The target is a DUF2787 domain-containing protein from Vibrionaceae.

Target sequence: MKRELLVHGKDLALPKSLHRHLEVVLDSFSLRADINRLSVNFRDISYYHRREGLHPVEMRFERDEDNRHIWKLVFIASFSYPDEHSPNVAPELYFNFKRGWFYQPDIQGCELARPQVIDLFTSWALAFCRQLRNQHFDDISANEIRT

Starting minibinder: MSDRRERLKKLLESFRELFGDAAAKRILEYFKNSSEDSEEYLRSLLEFFEGFAEDFGQSMLIS

The predicted pose of the binder on its target:
């Protein structure tokens, strides 16, 4: 049975293009039946080496308790180096659908359901789908998240 | 006071190391302005920073 994607909460709907691309990505992994939480990481390796290219993205999924073929999107985060001298990337955008949170370092307010945040997410999602279609991420991998 | 305030201090230190003092101050101010009393404020801060730590504590992208 194919994996089905739902979004946690009711604050934001996924653009249809993003929803479809993420179902394809989820179906591409061989996952043990006992895995309940998963992160999918989208990397452009040159960003880590040269600080050029696409910012890495993490998406967190968890299984529905009642229907084990259903995966629910928990959060999307993108990451960047905060400045020229930072040794590590840090979250630069954080959309948490389960908790209803939004975070961006320089912007006040943590509520996902604000119109400005909905507009930002929609624009971000369309750009991300273009990047996926154009195969700009050269490392797409999944890891189990333990409780 | 309690274990909860010490827990918050540790969560805030970790957050500041990754995102800087200005980001931490904006979040503190947000919940200060949206909370009716100090108990709700502490509870909201703990919930947010514990959730943030849980979400990114096993992140493979931060390296």
């Amino acid at each position: 049975m194919k994996r089905e994607l739902l979004v946690h909460g009711k604050d934001l709907a996924l653009p249809k293009s993003l929803h479809r691309h993420l179902e394809v990505v989820l179906d591409s992994f061989s996952l043990r039946a006992d895995i309940n939480r998963l992160s999918v990481n989208f990397r452009d390796i040159s960003y880590y080496h040269r600080r050029e290219g696409l910012h890495p993205v993490e998406m967190r999924f968890e299984r529905d308790e009642d229907n084990r073929h259903i995966w629910k999107l928990v959060f999307i985060a993108s990451f960047s180096y905060p400045d020229e001298h930072s040794p590590n990337v840090a979250p630069e955008l954080y959309f948490n659908f389960k908790r209803g949170w939004f975070y961006q370092p320089d912007i006040q307010g943590c509520e996902l359901a604000r119109p400005q945040v909905i507009d930002l997410f929609t624009s971000w999602a369309l750009a991300f789908c273009r990047q996926l279609r154009n195969q700009h991420f050269d490392d797409i991998s999944a890891n189990e998240i333990r409780t | 006071m309690s274990d909860r305030r010490e827990r918050l201090k540790k969560l805030l230190e970790s957050f500041r190391e990754l995102f800087g003092d200005a980001a931490a101050k904006r979040i503190l101010e947000y919940f200060k302005n949206s909370s009716e009393d100090s108990e709700e404020y502490l509870r909201s801060l703990l919930e947010f920073f514990e959730g943030f730590a849980e979400d990114f504590g096993q992140s493979m992208l931060i390296s």

Every structure and binding effect described here is a computed prediction, not a measurement.

## Mutant 1

F15M/E29Q/F48K/D55Y alters the starting design, the first parent. Binder F15 rests against target Y103, E29 grazes Q108, and F48 meets W101 and C110. Binder D55 touches target F75 and hydrogen-bonds to R60, Y94 and N96. Predicted binding is sharply reduced, and no reliable placement emerges. Putting a charge against an aromatic patch and bulk into a polar site could both contribute.

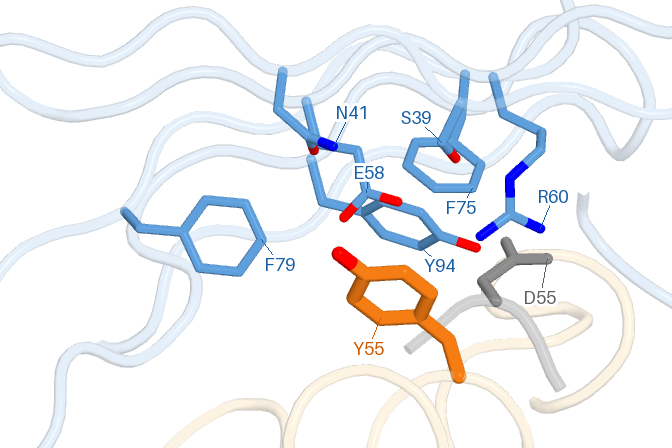
D55Y overlaid on the parent's pose near R60, F75 and Y94, with the old side chain gray, the new one orange and target residues blue. These views use one predicted model apiece and draw its polar contacts as dashes; the description keeps to bonds found in a majority of the models.

## Mutant 2

R26Q/I27V shortens two side chains in helix 2. Binder R26 touches target D106 and hydrogen-bonds to the P105 backbone, while I27 lies against Y103. The mutant underperforms in silico. Q26 only brushes D106 and V27 has no stable partner, suggesting that reach matters here.

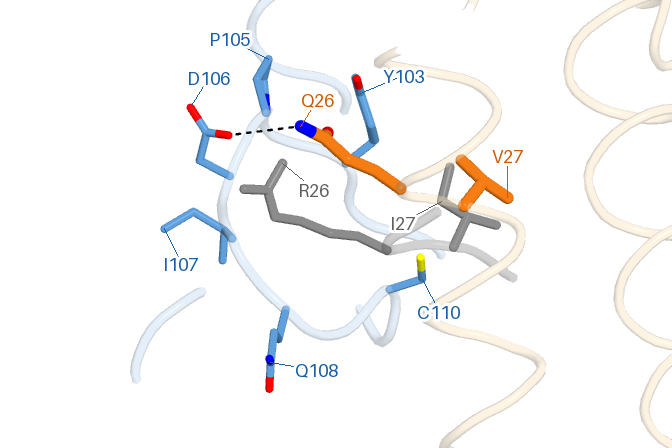
R26Q/I27V beside target Y103, P105 and D106.

## Mutant 3

F19L/N33R replaces binder F19, which contacts target A90 and P91, and N33, which has no regular partner. This mutant is predicted to bind more tightly and becomes the parent. L19 keeps the old contacts, and R33 skims target D106 and Q108. Binder A22 and R26 now reach target P82, though I27 and Y30 lose packing. The rearrangement may explain the gain, but neither change is isolated.

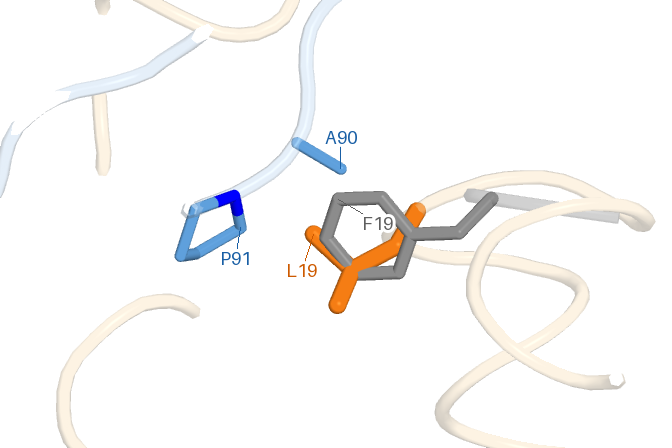
F19L near target A90 and P91, with the old binder overlaid on the new pose.

## Mutant 4

In A22V/R33Y/F48L/F49M, the outgoing A22 touches target P82, and R33 grazes D106 and Q108. Binder F48 spans target Y94, W101, F102, Y103 and C110, and F49 touches Y103. By the model, the mutant is less likely to bind. V22 still meets P82, but L48 retains only W101, and Y33 and M49 lack steady contacts. Reduced coverage of the aromatic patch is a plausible cause.

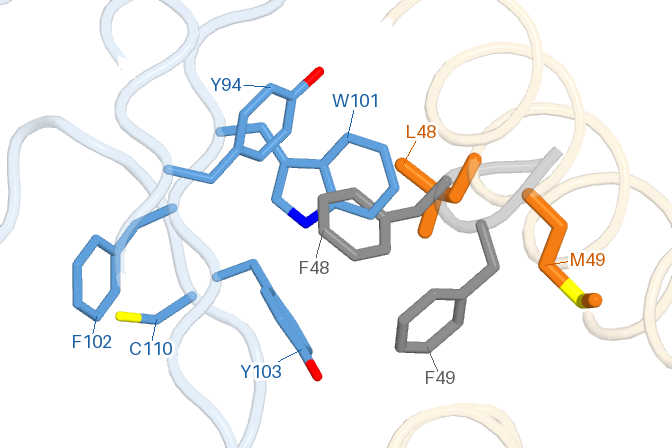
F48L/F49M against target Y94, W101, F102, Y103 and C110.

## Mutant 5

E47M replaces a helix 3 glutamate that only skims target W101. The mutant outperforms the parent in silico and takes its place. M47 is just as lightly engaged, and binder I27 regains target Y103 while a few other contacts lapse. An uncharged side chain may suit the tryptophan's edge, but the contacts do not explain the gain.

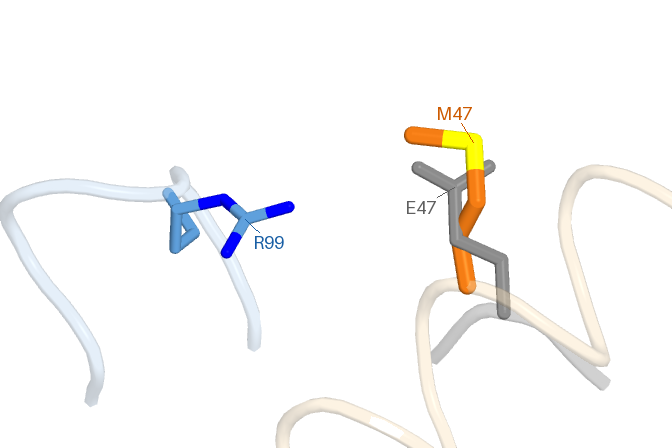
E47M near target R99.

## Mutant 6

F52Y/D55E adds a hydroxyl to binder F52, which touches target P91, Y94 and Y103, and lengthens D55, which bonds to R60, Y94 and N96. The pair is predicted to destabilize the complex severely, leaving no dependable pose. The charge at 55 is preserved, so precise fit at either position may be the issue.

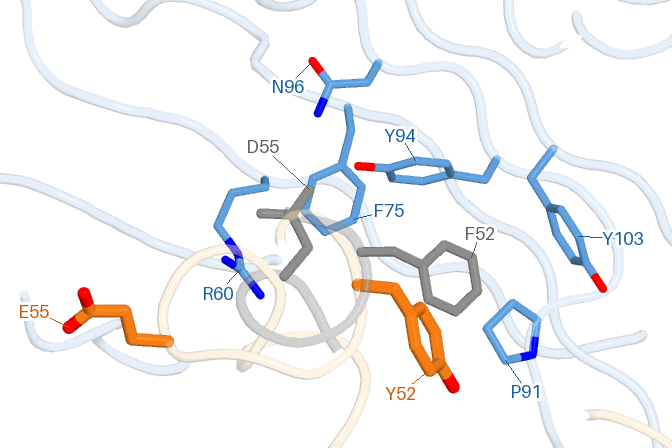
F52Y/D55E overlaid on the parent's pose, near target R60, Y94, N96 and Y103.

## Mutant 7

F48L/S59N changes binder F48, seated among target Y94, W101, Y103 and C110, and S59, which hydrogen-bonds to target E58. The model rates this mutant far less likely to bind and cannot place it with confidence. Leucine probably covers the patch less well, but F48L retains a pose in mutant 4, so S59N may contribute too.

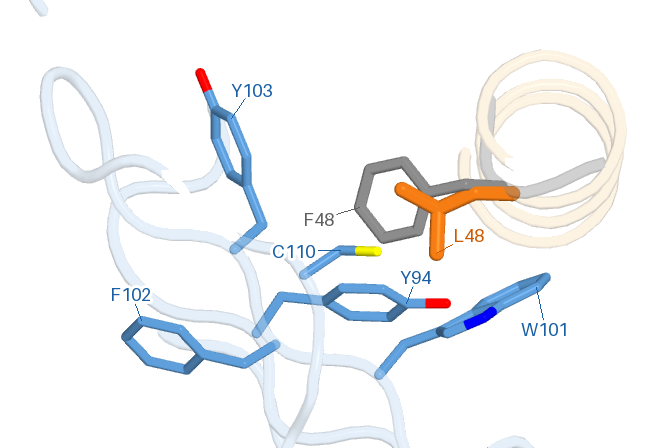
F48L overlaid on the parent's pose, among target Y94, W101, Y103 and C110.

## Mutant 8

F48M/G51I/Q58D/I62N alters the same F48, along with G51, which lies close to target Y94 and W101. In the binder's tail, Q58 contacts target I145 and R146, and I62 touches F79. Binding is predicted to be much weaker. M48 keeps only W101 and Y103, while I51 presses against Y94, R99 and W101. D58 bonds to target N143 instead, and N62 meets N88 and V89. Binder D55 loses its packing with Y94, perhaps crowded by I51.

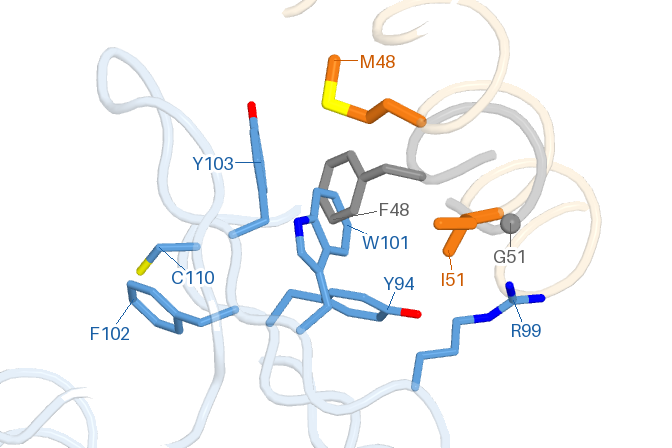
F48M/G51I near target Y94, R99, W101 and Y103.

## Mutant 9

M47K/L61G replaces binder M47, at the edge of target W101, and L61, nestled among N41, R43, P56, V57, E58 and F79. The mutant underperforms badly in silico. K47 still grazes W101, whereas G61 makes only backbone hydrogen bonds, to target Y48 and E58. Emptying the leucine's pocket is the likelier cause, though the added charge may also matter.

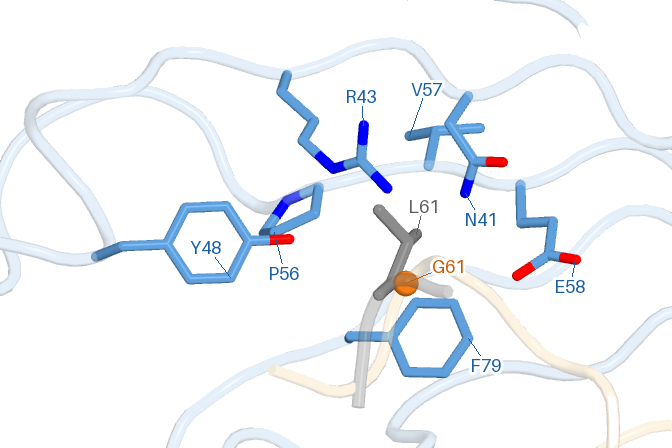
L61G amid target N41, R43, P56, V57, E58 and F79.

## Mutant 10

L19F/F31M/L61I/I62N changes that same L61, plus L19 beside target P91, I62 beside F79, and F31, which has no lasting target contact. Predicted binding is improved, and this becomes the parent. F19 reaches target F79, A90 and P91, while M31 stays unengaged. I61 fits against N41, P56, F79 and V89, with backbone bonds to R43 and Y48. N62 touches N88 and bonds to the V89 backbone, and binder Y30 and R33 gain bonds to the target loop around P105. Nonpolar packing combined with extra hydrogen bonds may account for the gain.

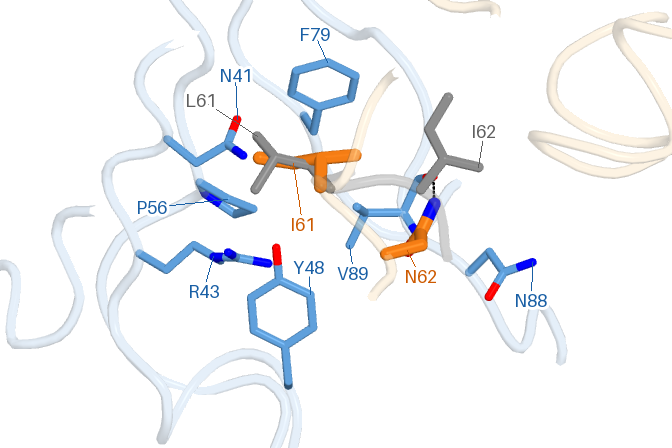
L61I/I62N near target N41, R43, F79, N88 and V89.

## Mutant 11

A23I/G51D/E54V/F56R alters binder A23, which skims target P82 and A90, and G51, which skims R99 and W101. It also replaces E54, salt-bridged to target R37, and F56, set among F75, A77, F79, P91 and Y94. Predicted binding falls steeply, and the binder shifts. I23 remains peripheral and D51 makes a backbone bond to target R60, but V54 and R56 have no stable partners. Arginine is probably a poor match for this nonpolar pocket, and valine cannot form the salt bridge.

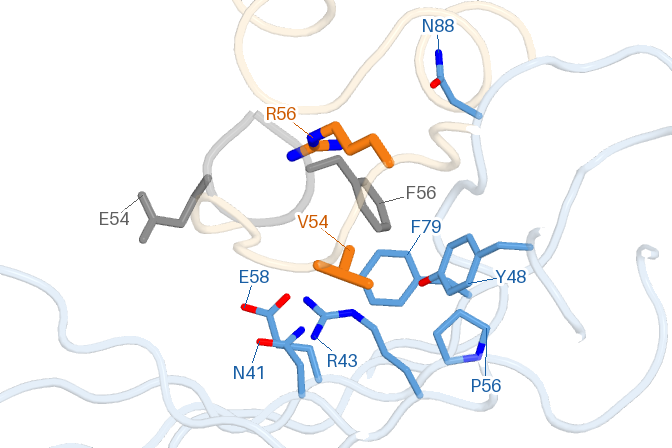
E54V/F56R with the old binder overlaid on the new pose, near target N41, R43, E58 and F79.

## Mutant 12

R26L/Y30F/E54I/S59K replaces polar groups across the interface. Binder R26 bonds to the target P82 backbone, and Y30 touches Y103 and P105 and bonds to the I107 and G109 backbone. Binder E54 pairs with target R37, and S59 with E58. The mutant is far less likely to bind, by the model, and has no trustworthy pose. Losing these polar links together may leave it poorly anchored.

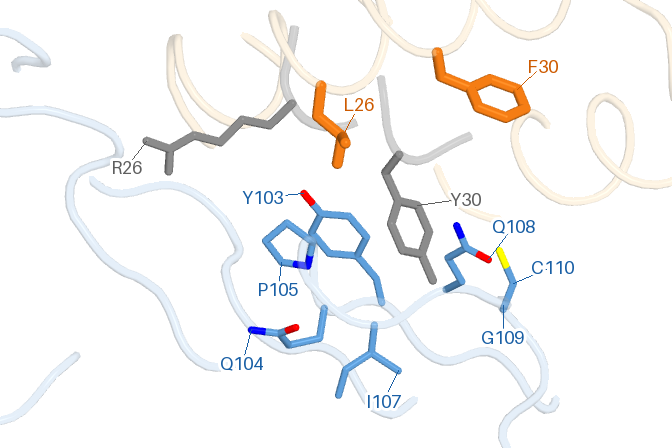
R26L/Y30F overlaid on the parent's pose, near target Y103, P105, I107 and G109.

## Mutant 13

A22V enlarges the binder alanine facing target P82, this time as a lone change. It is predicted to bind more weakly. V22 keeps P82, but binder Y30 loses target Y103, P105 and its I107 bond. The extra bulk may nudge helix 2 out of position, which could also contribute in mutant 4.

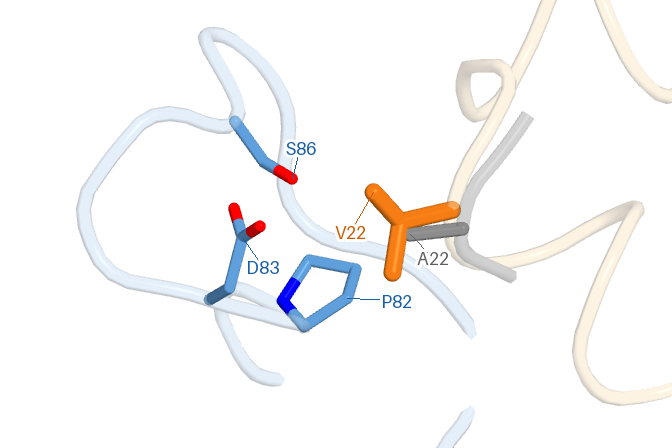
A22V beside target P82, D83 and S86.

## Mutant 14

Y30K/E54Q replaces binder Y30, which lies against target Y103 and P105, and neutralizes E54, the partner of R37. A large destabilization of the complex is predicted. K30 lies along target D106, I107 and Q108, keeping the I107 bond, while Q54 bonds to R99. Losing the ring's packing and losing the salt bridge probably both matter.

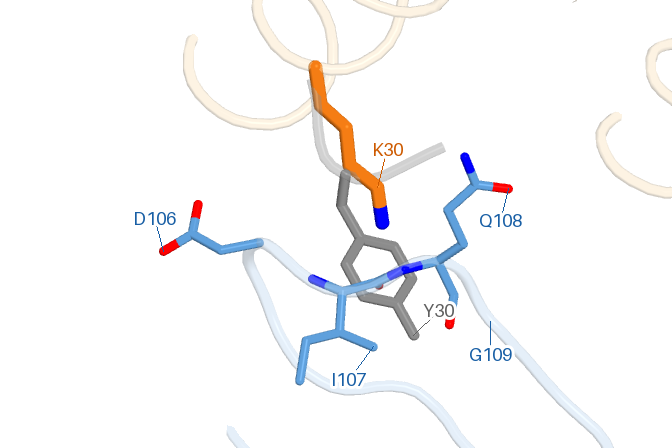
Y30K near target D106, I107, Q108 and G109, with the old binder overlaid on the new pose.

## Mutant 15

Y30L alone replaces the tyrosine that touches target Y103 and P105 and bonds to I107 and G109. Predicted binding is reduced. L30 meets D106, I107 and Q108 without hydrogen bonds, and binder R26 leaves target P82 for D106. Hydrophobicity alone seems insufficient here, where tyrosine offers both a ring and a hydroxyl.

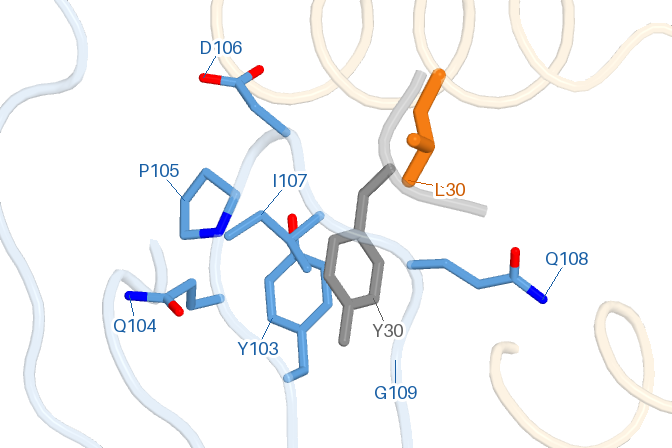
Y30L near target Y103 and the loop from Q104 to G109.

## Mutant 16

G51I/F52V/N62L/S63Q changes binder G51, close to target R99 and W101, and F52, which rests on Y94. In the tail, N62 bonds to target V89 and S63 to R43. The mutant greatly underperforms in silico. I51 contacts Y94, R99 and W101, but V52 disengages. L62 touches N88 and V89, and Q63 touches target Y48, both without the old hydrogen bonds. As in mutant 8, added contact at 51 may reflect crowding.

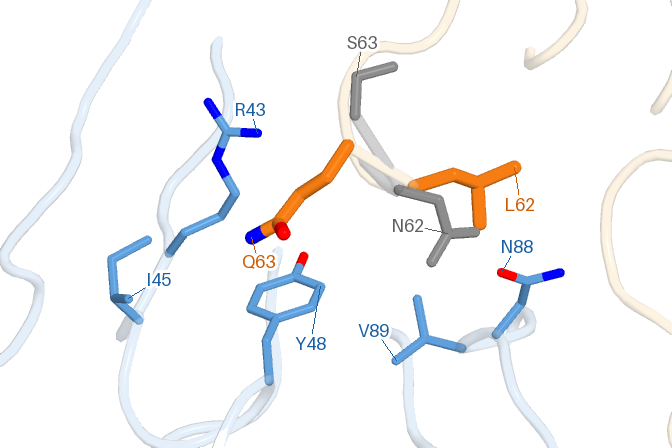
N62L/S63Q near target R43, Y48, N88 and V89.

## Mutant 17

Y30L/R33Y/D55W/S59Y alters binder Y30 and R33, which bond to the target loop around P105, and S59, which bonds to target E58. It also replaces D55, linked to target R60, Y94, N96 and R99. Much weaker binding is predicted, with no credible pose. Y30L is unfavorable alone, and large rings probably fit poorly into the polar sites at 55 and 59.

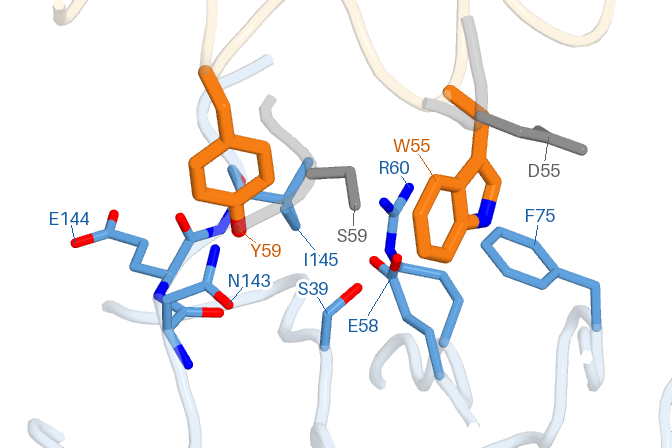
D55W/S59Y overlaid on the parent's pose, near target E58, R60 and F75.

## Mutant 18

M60P replaces a binder methionine that touches target N143 and bonds through its backbone to R43. Predicted binding is essentially unchanged, and the parent stays. P60 keeps both contacts and adds N41, while binder I61 loses N41 and S63 loses its R43 bond. These shifts may roughly cancel.

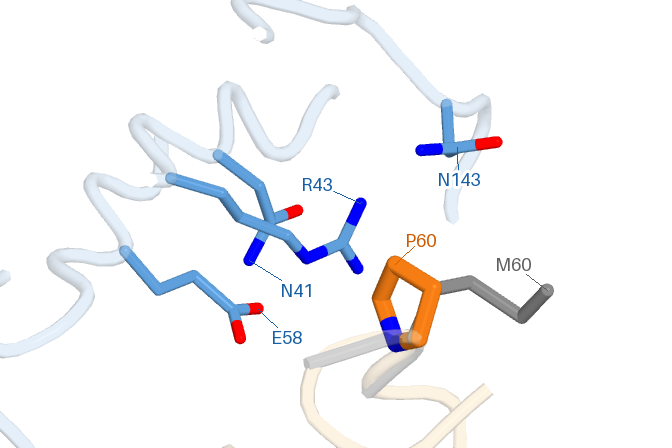
M60P near target N41, R43, E58 and N143.

## What the predictions favor

The best design is mutant 10, predicted to bind far more tightly than the start. It carries F31M/N33R/E47M/L61I/I62N, with position 19 back to phenylalanine.

Final sequence: MSDRRERLKKLLESFRELFGDAAAKRILEYMKRSSEDSEEYLRSLLMFFEGFAEDFGQSMINS

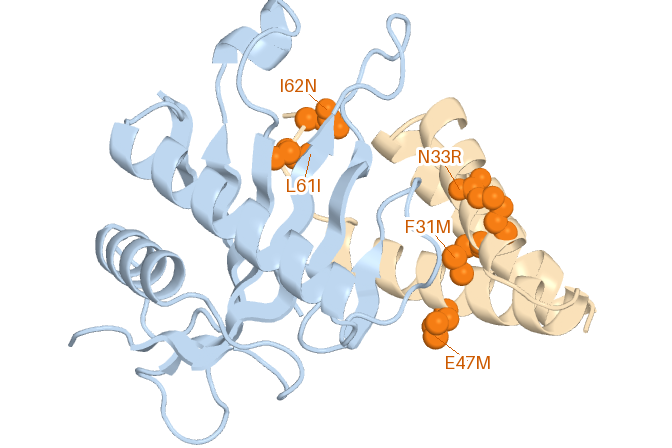
The final complex, with the target pale blue, the binder pale orange and side chains that differ from the start as orange spheres.

The predictions favor an aromatic core on binder helix 3: F48 against target W101, Y103 and C110, F52 against Y94, and F56 in the pocket around F75 and F79. Beside it, they favor acidic E54 for target R37 and the short, acidic D55 for Y94, N96 and R99. Methionine is preferred to glutamate at 47.

On helix 2, the model favors a small A22 facing target P82 and tyrosine at 30 for the loop around P105, with R26 and R33 reaching target backbone. In the tail, it favors a small polar S59, leucine or isoleucine filling the pocket at 61, and hydrogen bonding from N62. Position 60 tolerates proline.

The predictions argue against shrinking or charging the aromatic core, neutralizing E54, enlarging positions 22, 51, 55 or 59, and emptying the pocket at 61. Of these warnings, only the one at 22 rests on an isolated change, as do the preferences at 30 and 47. The rest are inferred from combined changes.